Mutational analysis of a minibinder against a probable chorismate pyruvate-lyase

The target was a probable chorismate pyruvate-lyase from Nitrincola.

Target sequence: MHYSDIPLNGFTRSTWLSAKRRPALSSHWRNWLCDKGSLTEALIRASHGQFSVKLLSQNLAIPTKDEASALGLNPKQRVLIREVELLGHQQPWVYARSVVPVATLKQCHQRLNRLGSRSLGTMLFTDPTIKRGDIELCHFYANGQAYPSRRSVFWIAAHPLLVTEIFLPPMQQITYHPNA

Starting binder sequence: SELNEFMRRFTRGFSPESRRTVERVVRAANRFFSDVIAGRLSEREQRRGLRRLRRRLERAVRLIRRDDGADDEDIEILVLWVAAAFVIAIVHQ

A model of the two together, with the target as the first chain:
């Protein structure tokens, strides 16, 4: 029984709805879920700098049918799945699951090889080809608990990957601070 | 840890030298990209760390390529593993 048993296999969920359709949410959850900026920057602010990342798993695997559909993949196509906890004050605040098609990884690796060493740092932090698709919202359910959640497709030079973030119970008590 | 279990399974057939080198690059990648996501590194530290990580990966690939206990799929898995950590760190920015 390892990290792969938790992700989405034991959860049910509501239908994904675009944040643009303004689903009913408290102002608290609207602030956290619909922020188009960097979630990690917002979590760093909310934790007063006491923020860390814990790797739960990173393996090649088969995506869920829902994930494959969101990425336009064959349902049996293997992808790389990375799961982490984002922690504030050493407490798990967000579970994040990234689904990255192998073709996306190969393109990124090929680009790095062609750019040479002088471009790696610039690409990591200044790449203008990174785009975020629309935020979609749902609730995941497990053990009688509802978890406000979001996902987006990201594009790296036209190659997609999917990030899903499940907000854990402590986040109900954590005040969102907008970027000044 | 989950990283220790991945390393144990992934390098099971590798020579001791290859196994040690792969373990170093995987642990270095995990630590480096976790620090990037957590906002703990300056832009200069990120550039230096990435260059160092790339060199370690290239060395590990060369060793694995010469190791009879490994194959081209093992090389691809390692490269993709590091590339995924890199790409995911970018999108968390």
């Amino acid at each position: 029984m390892h990290y792969s048993d938790i992700p989405l296999n034991g959860f049910t969920r509501s239908t994904w709805l675009s944040a643009k359709r303004r689903p009913a949410l408290s102002s608290h959850w609207r602030n956290w879920l619909c922020d188009k900026g960097s979630l990690t920057e917002a979590l760093i602010r909310a934790s007063h700098g006491q923020f860390s990342v814990k790797l739960l798993s990173q393996n090649l695997a088969i995506p869920t049918k829902d994930e494959a559909s969101a990425l336009g993949l064959n349902p049996k196509q293997r992808v790389l799945i990375r799961e982490v906890e984002l922690l504030g004050h050493q407490q798990p605040w967000v579970y994040a699951r990234s689904v990255v098609p192998v073709a996306t990884l190969k393109q990124c690796h090929q680009r790095l090889n062609r750019l040479g060493s002088r471009s790696l740092g610039t690409m990591l932090f200044t790449d203008p080809t990174i785009k975020r698709g629309d935020i979609e919202l749902c609730h995941f359910y497990a053990n009688g608990q509802a978890y406000p959640s979001r996902r987006s497709v990201f594009w790296i030079a036209a190659h997609p990957l999917l990030v899903t973030e499940i907000f854990l119970p402590p986040m109900q008590q954590i005040t969102y601070h907008p970027n000044a | 840890s989950e990283l220790n279990e991945f390393m144990r399974r992934f390098t099971r057939g590798f020579s001791p030298e290859s196994r040690r080198t792969v373990e170093r690059v995987v642990r270095a990648a995990n630590r480096f990209f976790s620090d990037v996501i957590a906002g703990r590194l300056s832009e200069r530290e990120q550039r230096r760390g990435l260059r160092r990580l790339r060199r370690r990966l290239e060395r590990a690939v060369r060793l694995i390529r010469r190791d009879d206990g490994a194959d081209d799929e093992d090389i691809e898995i390692l490269v993709l593993w590091v590339a995924a950590a890199f790409v995911i760190a970018i999108v968390h920015q």

All structures and binding effects described here were computed rather than measured, and would need to be confirmed by experiment.

The first variant, p.Leu80Arg, replaced a leucine in helix 4 of the binder that rested against target Leu105. This variant was predicted to lose much affinity relative to the starting design, which remained the running best. The arginine lay against target Lys106, and the binder lost a salt bridge from Glu76 and a hydrogen bond from Trp81. Exchanging a hydrophobic contact for adjacent positive charges probably explained the loss.

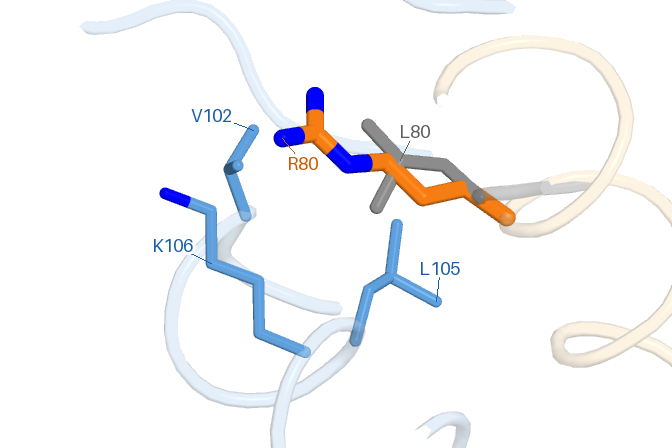
The p.Leu80Arg site, with the old side chain in gray, the new one in orange, and target Val102, Leu105 and Lys106 in blue. Throughout, dashed lines are the polar contacts of just the one model drawn; a bond that most other predictions lack is treated as absent in the text.

In the same helix, p.Glu76Met replaced the glutamate that formed the salt bridge with target Lys106. Taken on its own, the mutation appeared to disfavor binding in the model. Methionine found no lasting contact with the target, suggesting that an uncharged chain could not substitute for the ion pair.

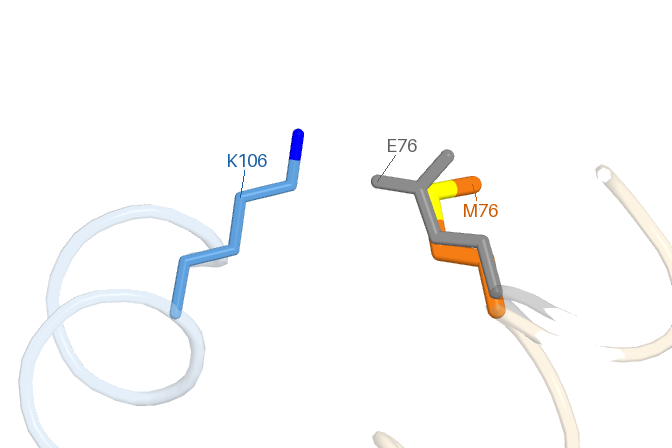
The binder mutation p.Glu76Met, shown with target Lys106.

The mutation p.Trp81Phe altered a helix 4 tryptophan that lay against target Gln58 and was hydrogen-bonded to it. The resulting binder was predicted to bind less avidly than the running best. Phenylalanine touched target Gln58 and Leu80 without those hydrogen bonds. Some contacts formed elsewhere, while binder Ala84, Ile88 and His92 lost packing. A less snug fit of helix 4 may have contributed, although no single contact clearly accounted for the result.

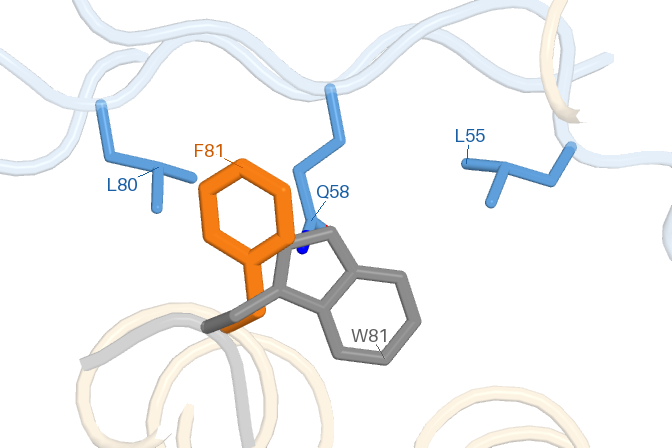
The binder mutation p.Trp81Phe, shown with target Leu55, Gln58 and Leu80.

Farther along helix 4, p.Val91Met replaced a valine nestled against target Phe154 and Leu161. With this mutation, the binder was expected to bind less tightly. Methionine kept those partners and also reached target Ile156, so lost contacts were not the explanation. This hydrophobic patch may suit a compact, branched side chain better than a long one that must give up flexibility on binding.

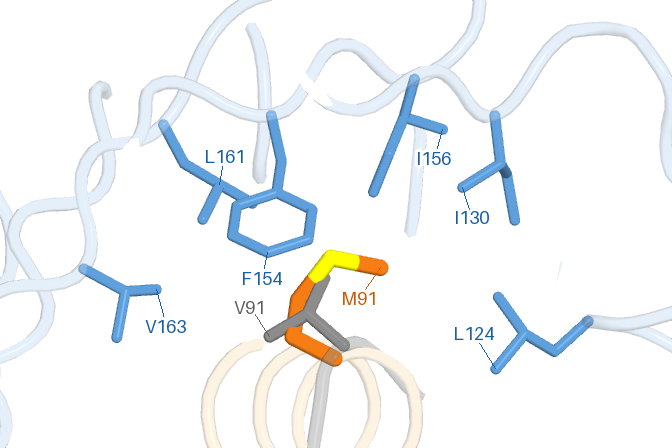
The p.Val91Met site, with target residues including Phe154, Ile156 and Leu161.

In helix 3 of the binder, p.Arg47Thr replaced an arginine that had no persistent target contact. The prediction suggested that it might leave the binder about as potent at binding as the running best. Threonine touched target Ser117 and hydrogen-bonded to its backbone, a gain perhaps offset by the cost of displacing water from polar groups. The mutation was not retained.

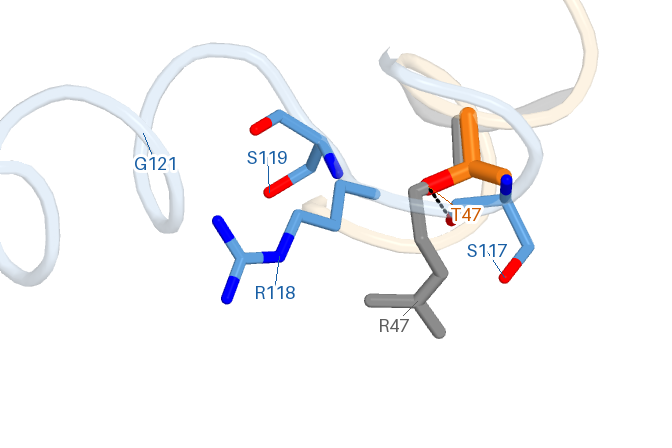
The p.Arg47Thr site, with target Ser117, Arg118, Ser119 and Gly121.

The mutation p.Glu76Val placed a small hydrophobic residue where the binder's glutamate had paired with target Lys106. This variant lost predicted affinity. Valine, like methionine, made no stable target contact. That two differently shaped side chains both fell short pointed to the missing negative charge as the likely cause.

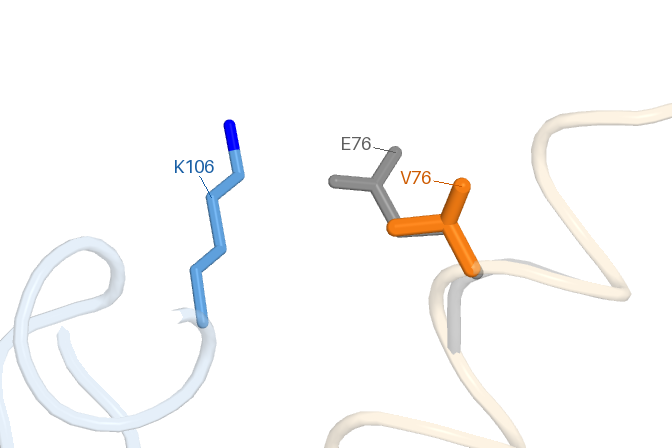
The binder mutation p.Glu76Val, shown with target Lys106.

In helix 2 of the binder, p.Ala38Arg enlarged an alanine that sat against target Phe51. By itself, the mutation appeared to disfavor binding in the calculation. Arginine still touched that phenylalanine, and binder Glu73 gained a salt bridge with target Arg78, but binder His92 no longer packed against target Thr40. A long, charged side chain may have fitted the aromatic surface less well than a methyl group.

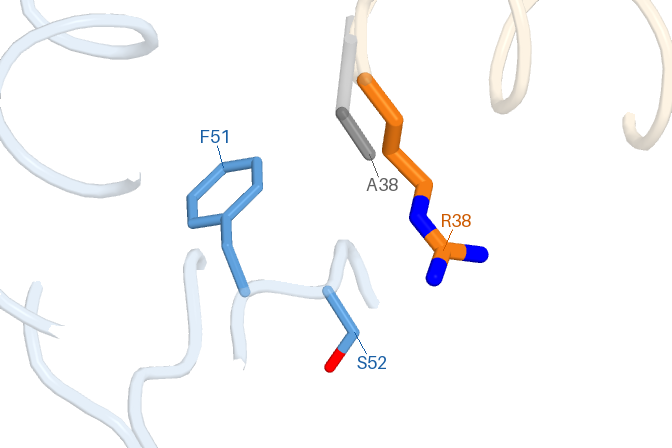
The p.Ala38Arg site, with target Phe51 and Ser52.

The variant p.Trp81Leu put an aliphatic residue in place of the binder tryptophan that touched and hydrogen-bonded to target Gln58. It was predicted to bind about as avidly as the running best and was not carried forward. Leucine stayed against Gln58 without the hydrogen bonds, while other contacts were both gained and lost. Those bonds therefore seemed dispensable, and the earlier result with phenylalanine may have owed more to side-chain shape.

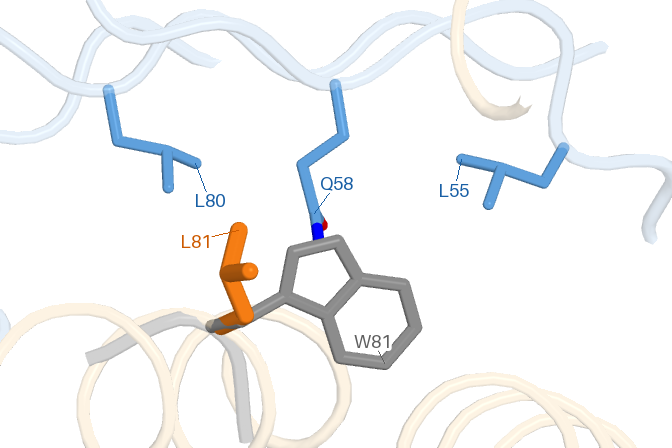
The binder mutation p.Trp81Leu, shown with target Leu55, Gln58 and Leu80.

In helix 1 of the binder, p.Phe6Trp replaced a phenylalanine that only grazed target Asn59. With this mutation, the binder was expected to bind more tightly, and it became the running best. Tryptophan made only light contact with target Gln58 and Asn59, while binder Leu3 settled against target Leu55. The larger ring may have helped seat helix 1, but the Leu3 contact had also appeared in variants that brought no improvement, so the contacts left the gain largely unexplained.

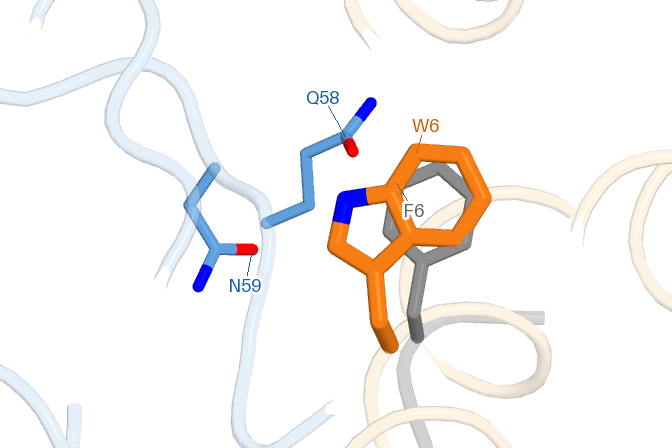
The p.Phe6Trp site, with target Gln58 and Asn59.

With Trp6 now in the binder, p.Trp81Phe again replaced the tryptophan that packed against and hydrogen-bonded to target Gln58. The calculation indicated that it might render the binder far less potent at binding than the running best. Phenylalanine kept the packing and the hydrogen bond from its own backbone, but lost the bond to the target's backbone, as expected of a ring without an NH donor. Because leucine had tolerated that loss, albeit in the starting design, the contacts did not explain so large a drop.

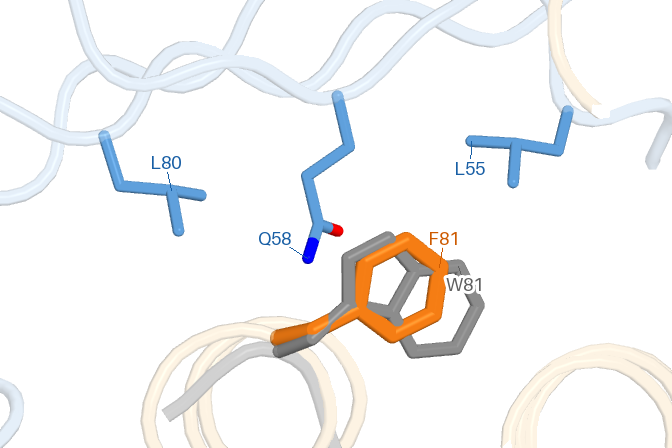
The p.Trp81Phe site, with target Leu55, Gln58 and Leu80.

The mutation p.Ala38Lys exchanged the helix 2 alanine adjoining target Phe51 for lysine. This variant was computed to lose affinity. Lysine maintained the contact, and binder Ile37 also reached that ring, but the hydrogen bond from binder Arg40 to the Phe51 backbone disappeared, as did contacts made by binder Asn30 and His92. Together with the arginine result, this suggested that long, basic residues fitted poorly here, although size and charge could not be separated.

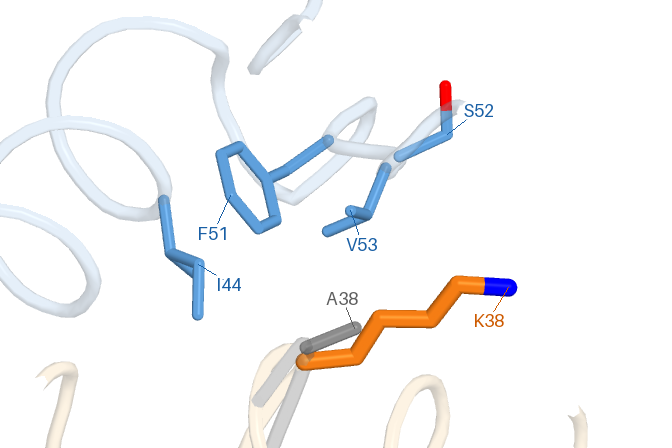
The p.Ala38Lys site, with target Ile44, Phe51, Ser52 and Val53.

In the binder loop after helix 2, p.Gly39Leu added a side chain to a glycine that just brushed target Ile44. Taken alone, it appeared to disfavor binding in the model. Leucine packed against Ile44, but the binder shifted on the target, gaining contacts through Asn30, Phe33 and Glu43 while losing some through Trp81, Ala84 and Val87. The small size or backbone freedom of glycine probably helped keep helix 4 in place.

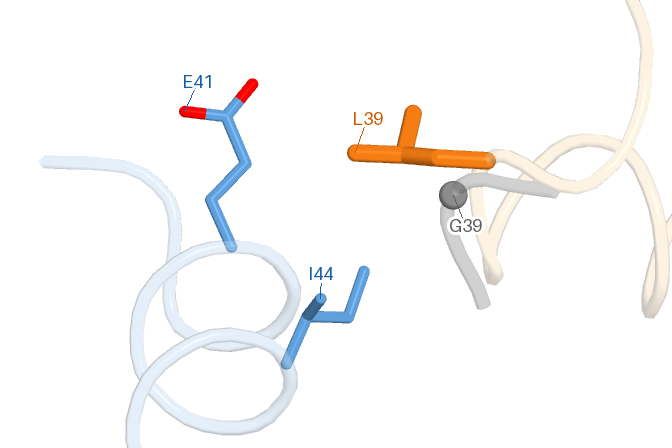
The binder mutation p.Gly39Leu, shown with target Glu41 and Ile44.

The mutation p.Glu43Asp shortened a glutamate in helix 3 of the binder that leaned on target Phe125. This binder was expected to bind about as avidly as the running best, which was kept unchanged. Aspartate had no consistent target contact, and the backbone of binder Gln93 gained a hydrogen bond to target Ser38. The contact between an acidic side chain and an aromatic ring had presumably contributed little.

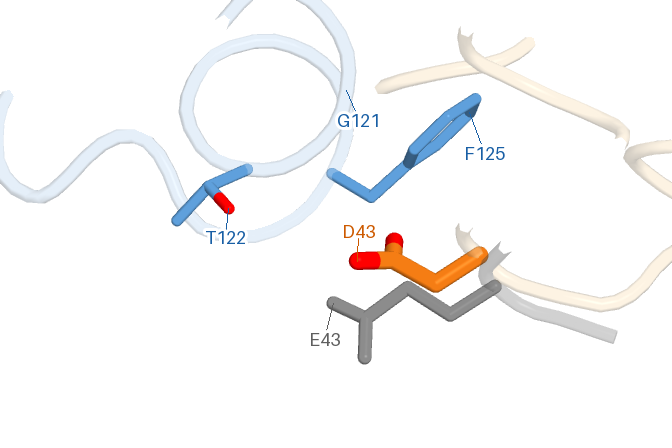
The p.Glu43Asp site, with target Gly121, Thr122 and Phe125.

In helix 2 of the binder, p.Ser34Trp replaced a serine in marginal contact with target Val53. With this mutation, the binder was expected to bind much less tightly. Tryptophan lay against target Ser52 and Val53, but the binder moved. Despite new contacts elsewhere, its Asn30 left target Leu55, its Ile37 left target Val53, and its Trp81 lost the bond to the backbone of target Gln58. The bulky ring likely acted as a wedge where there was little room.

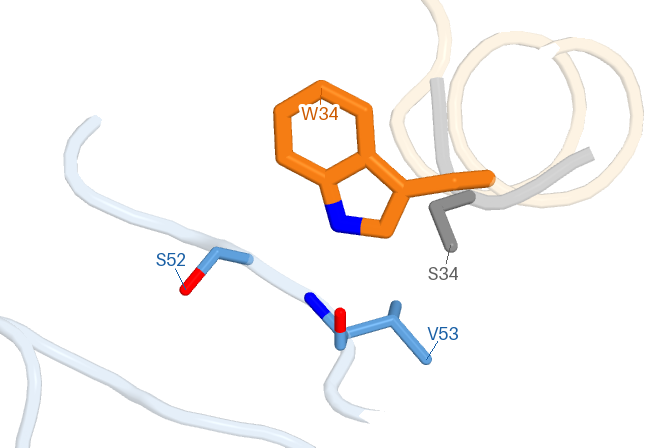
The binder mutation p.Ser34Trp, shown with target Ser52 and Val53.

The variant p.Arg51Phe changed an arginine in helix 3 of the binder that made no sustained target contact. Modelling suggested that it might render the binder far less potent at binding than the running best. The phenylalanine did not engage the target either, yet the binder was repositioned, with Trp81, Ala84 and Val87 losing contacts as others formed. Local contacts offered no explanation, though an indirect effect on the arrangement of the binder's helices was possible.

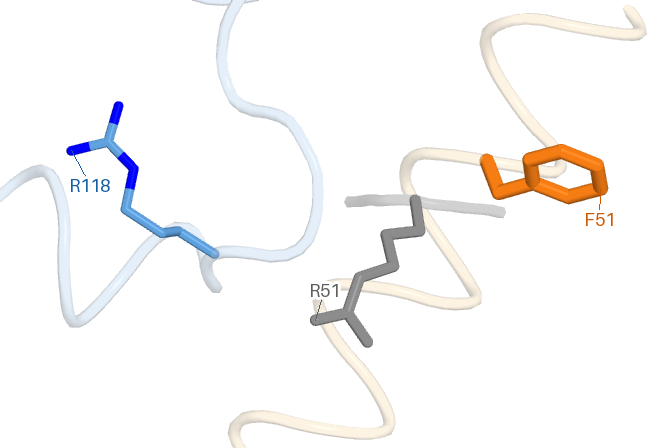
The binder mutation p.Arg51Phe, shown with target Arg118.

At the end of helix 4, p.His92Phe replaced a histidine that touched target Thr40 and whose backbone hydrogen-bonded to target Ser38 and Thr40. This variant gained predicted affinity and became the running best. Phenylalanine preserved the interactions with Thr40 and also reached target Leu86, Ala96 and Val163, while the backbone of binder Gln93 took over the bond to Ser38. The gain probably came from burying a nonpolar ring against hydrophobic strand residues that the more polar histidine had not engaged.

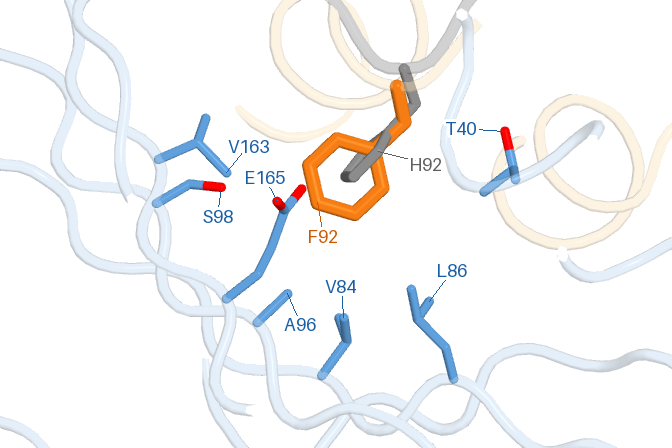
The p.His92Phe site, with target residues including Thr40, Leu86, Ala96 and Val163.

The best design overall carried p.Phe6Trp and p.His92Phe. It was predicted to bind more tightly than the starting design, and its interface was modelled with confidence.

Final binder sequence: SELNEWMRRFTRGFSPESRRTVERVVRAANRFFSDVIAGRLSEREQRRGLRRLRRRLERAVRLIRRDDGADDEDIEILVLWVAAAFVIAIVFQ

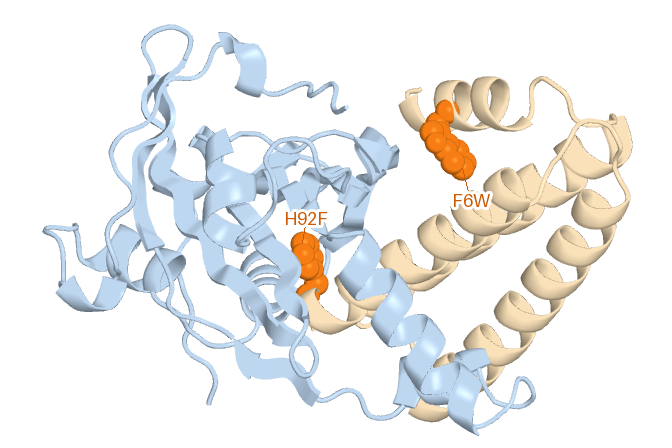
The final complex, with the target in pale blue, the binder in pale orange, and the side chains of binder Trp6 and Phe92 as orange spheres.

Overall, the predictions favored a binder whose interface was carried by a hydrophobic face on helix 4. Its preferred residues were leucine at position 80 against target Leu105, a compact valine at 91 against target Phe154 and Leu161, and a nonpolar aromatic ring at 92 against target Leu86, Ala96 and Val163. Binder Val79, Ala84, Phe86, Val87, Ile88 and Ile90 completed this face but were not varied. The predictions also favored an acidic residue at binder position 76 opposite target Lys106, tryptophan or leucine at 81, tryptophan at 6, and small residues at 34, 38 and 39. They disfavored a positive charge at 80, phenylalanine at 81 or 51, methionine at 91, and added bulk where helix 2 and its loop met the target. Extra contacts alone did not ensure a predicted gain, and every mutation that shifted the binder on the target lowered its computed affinity.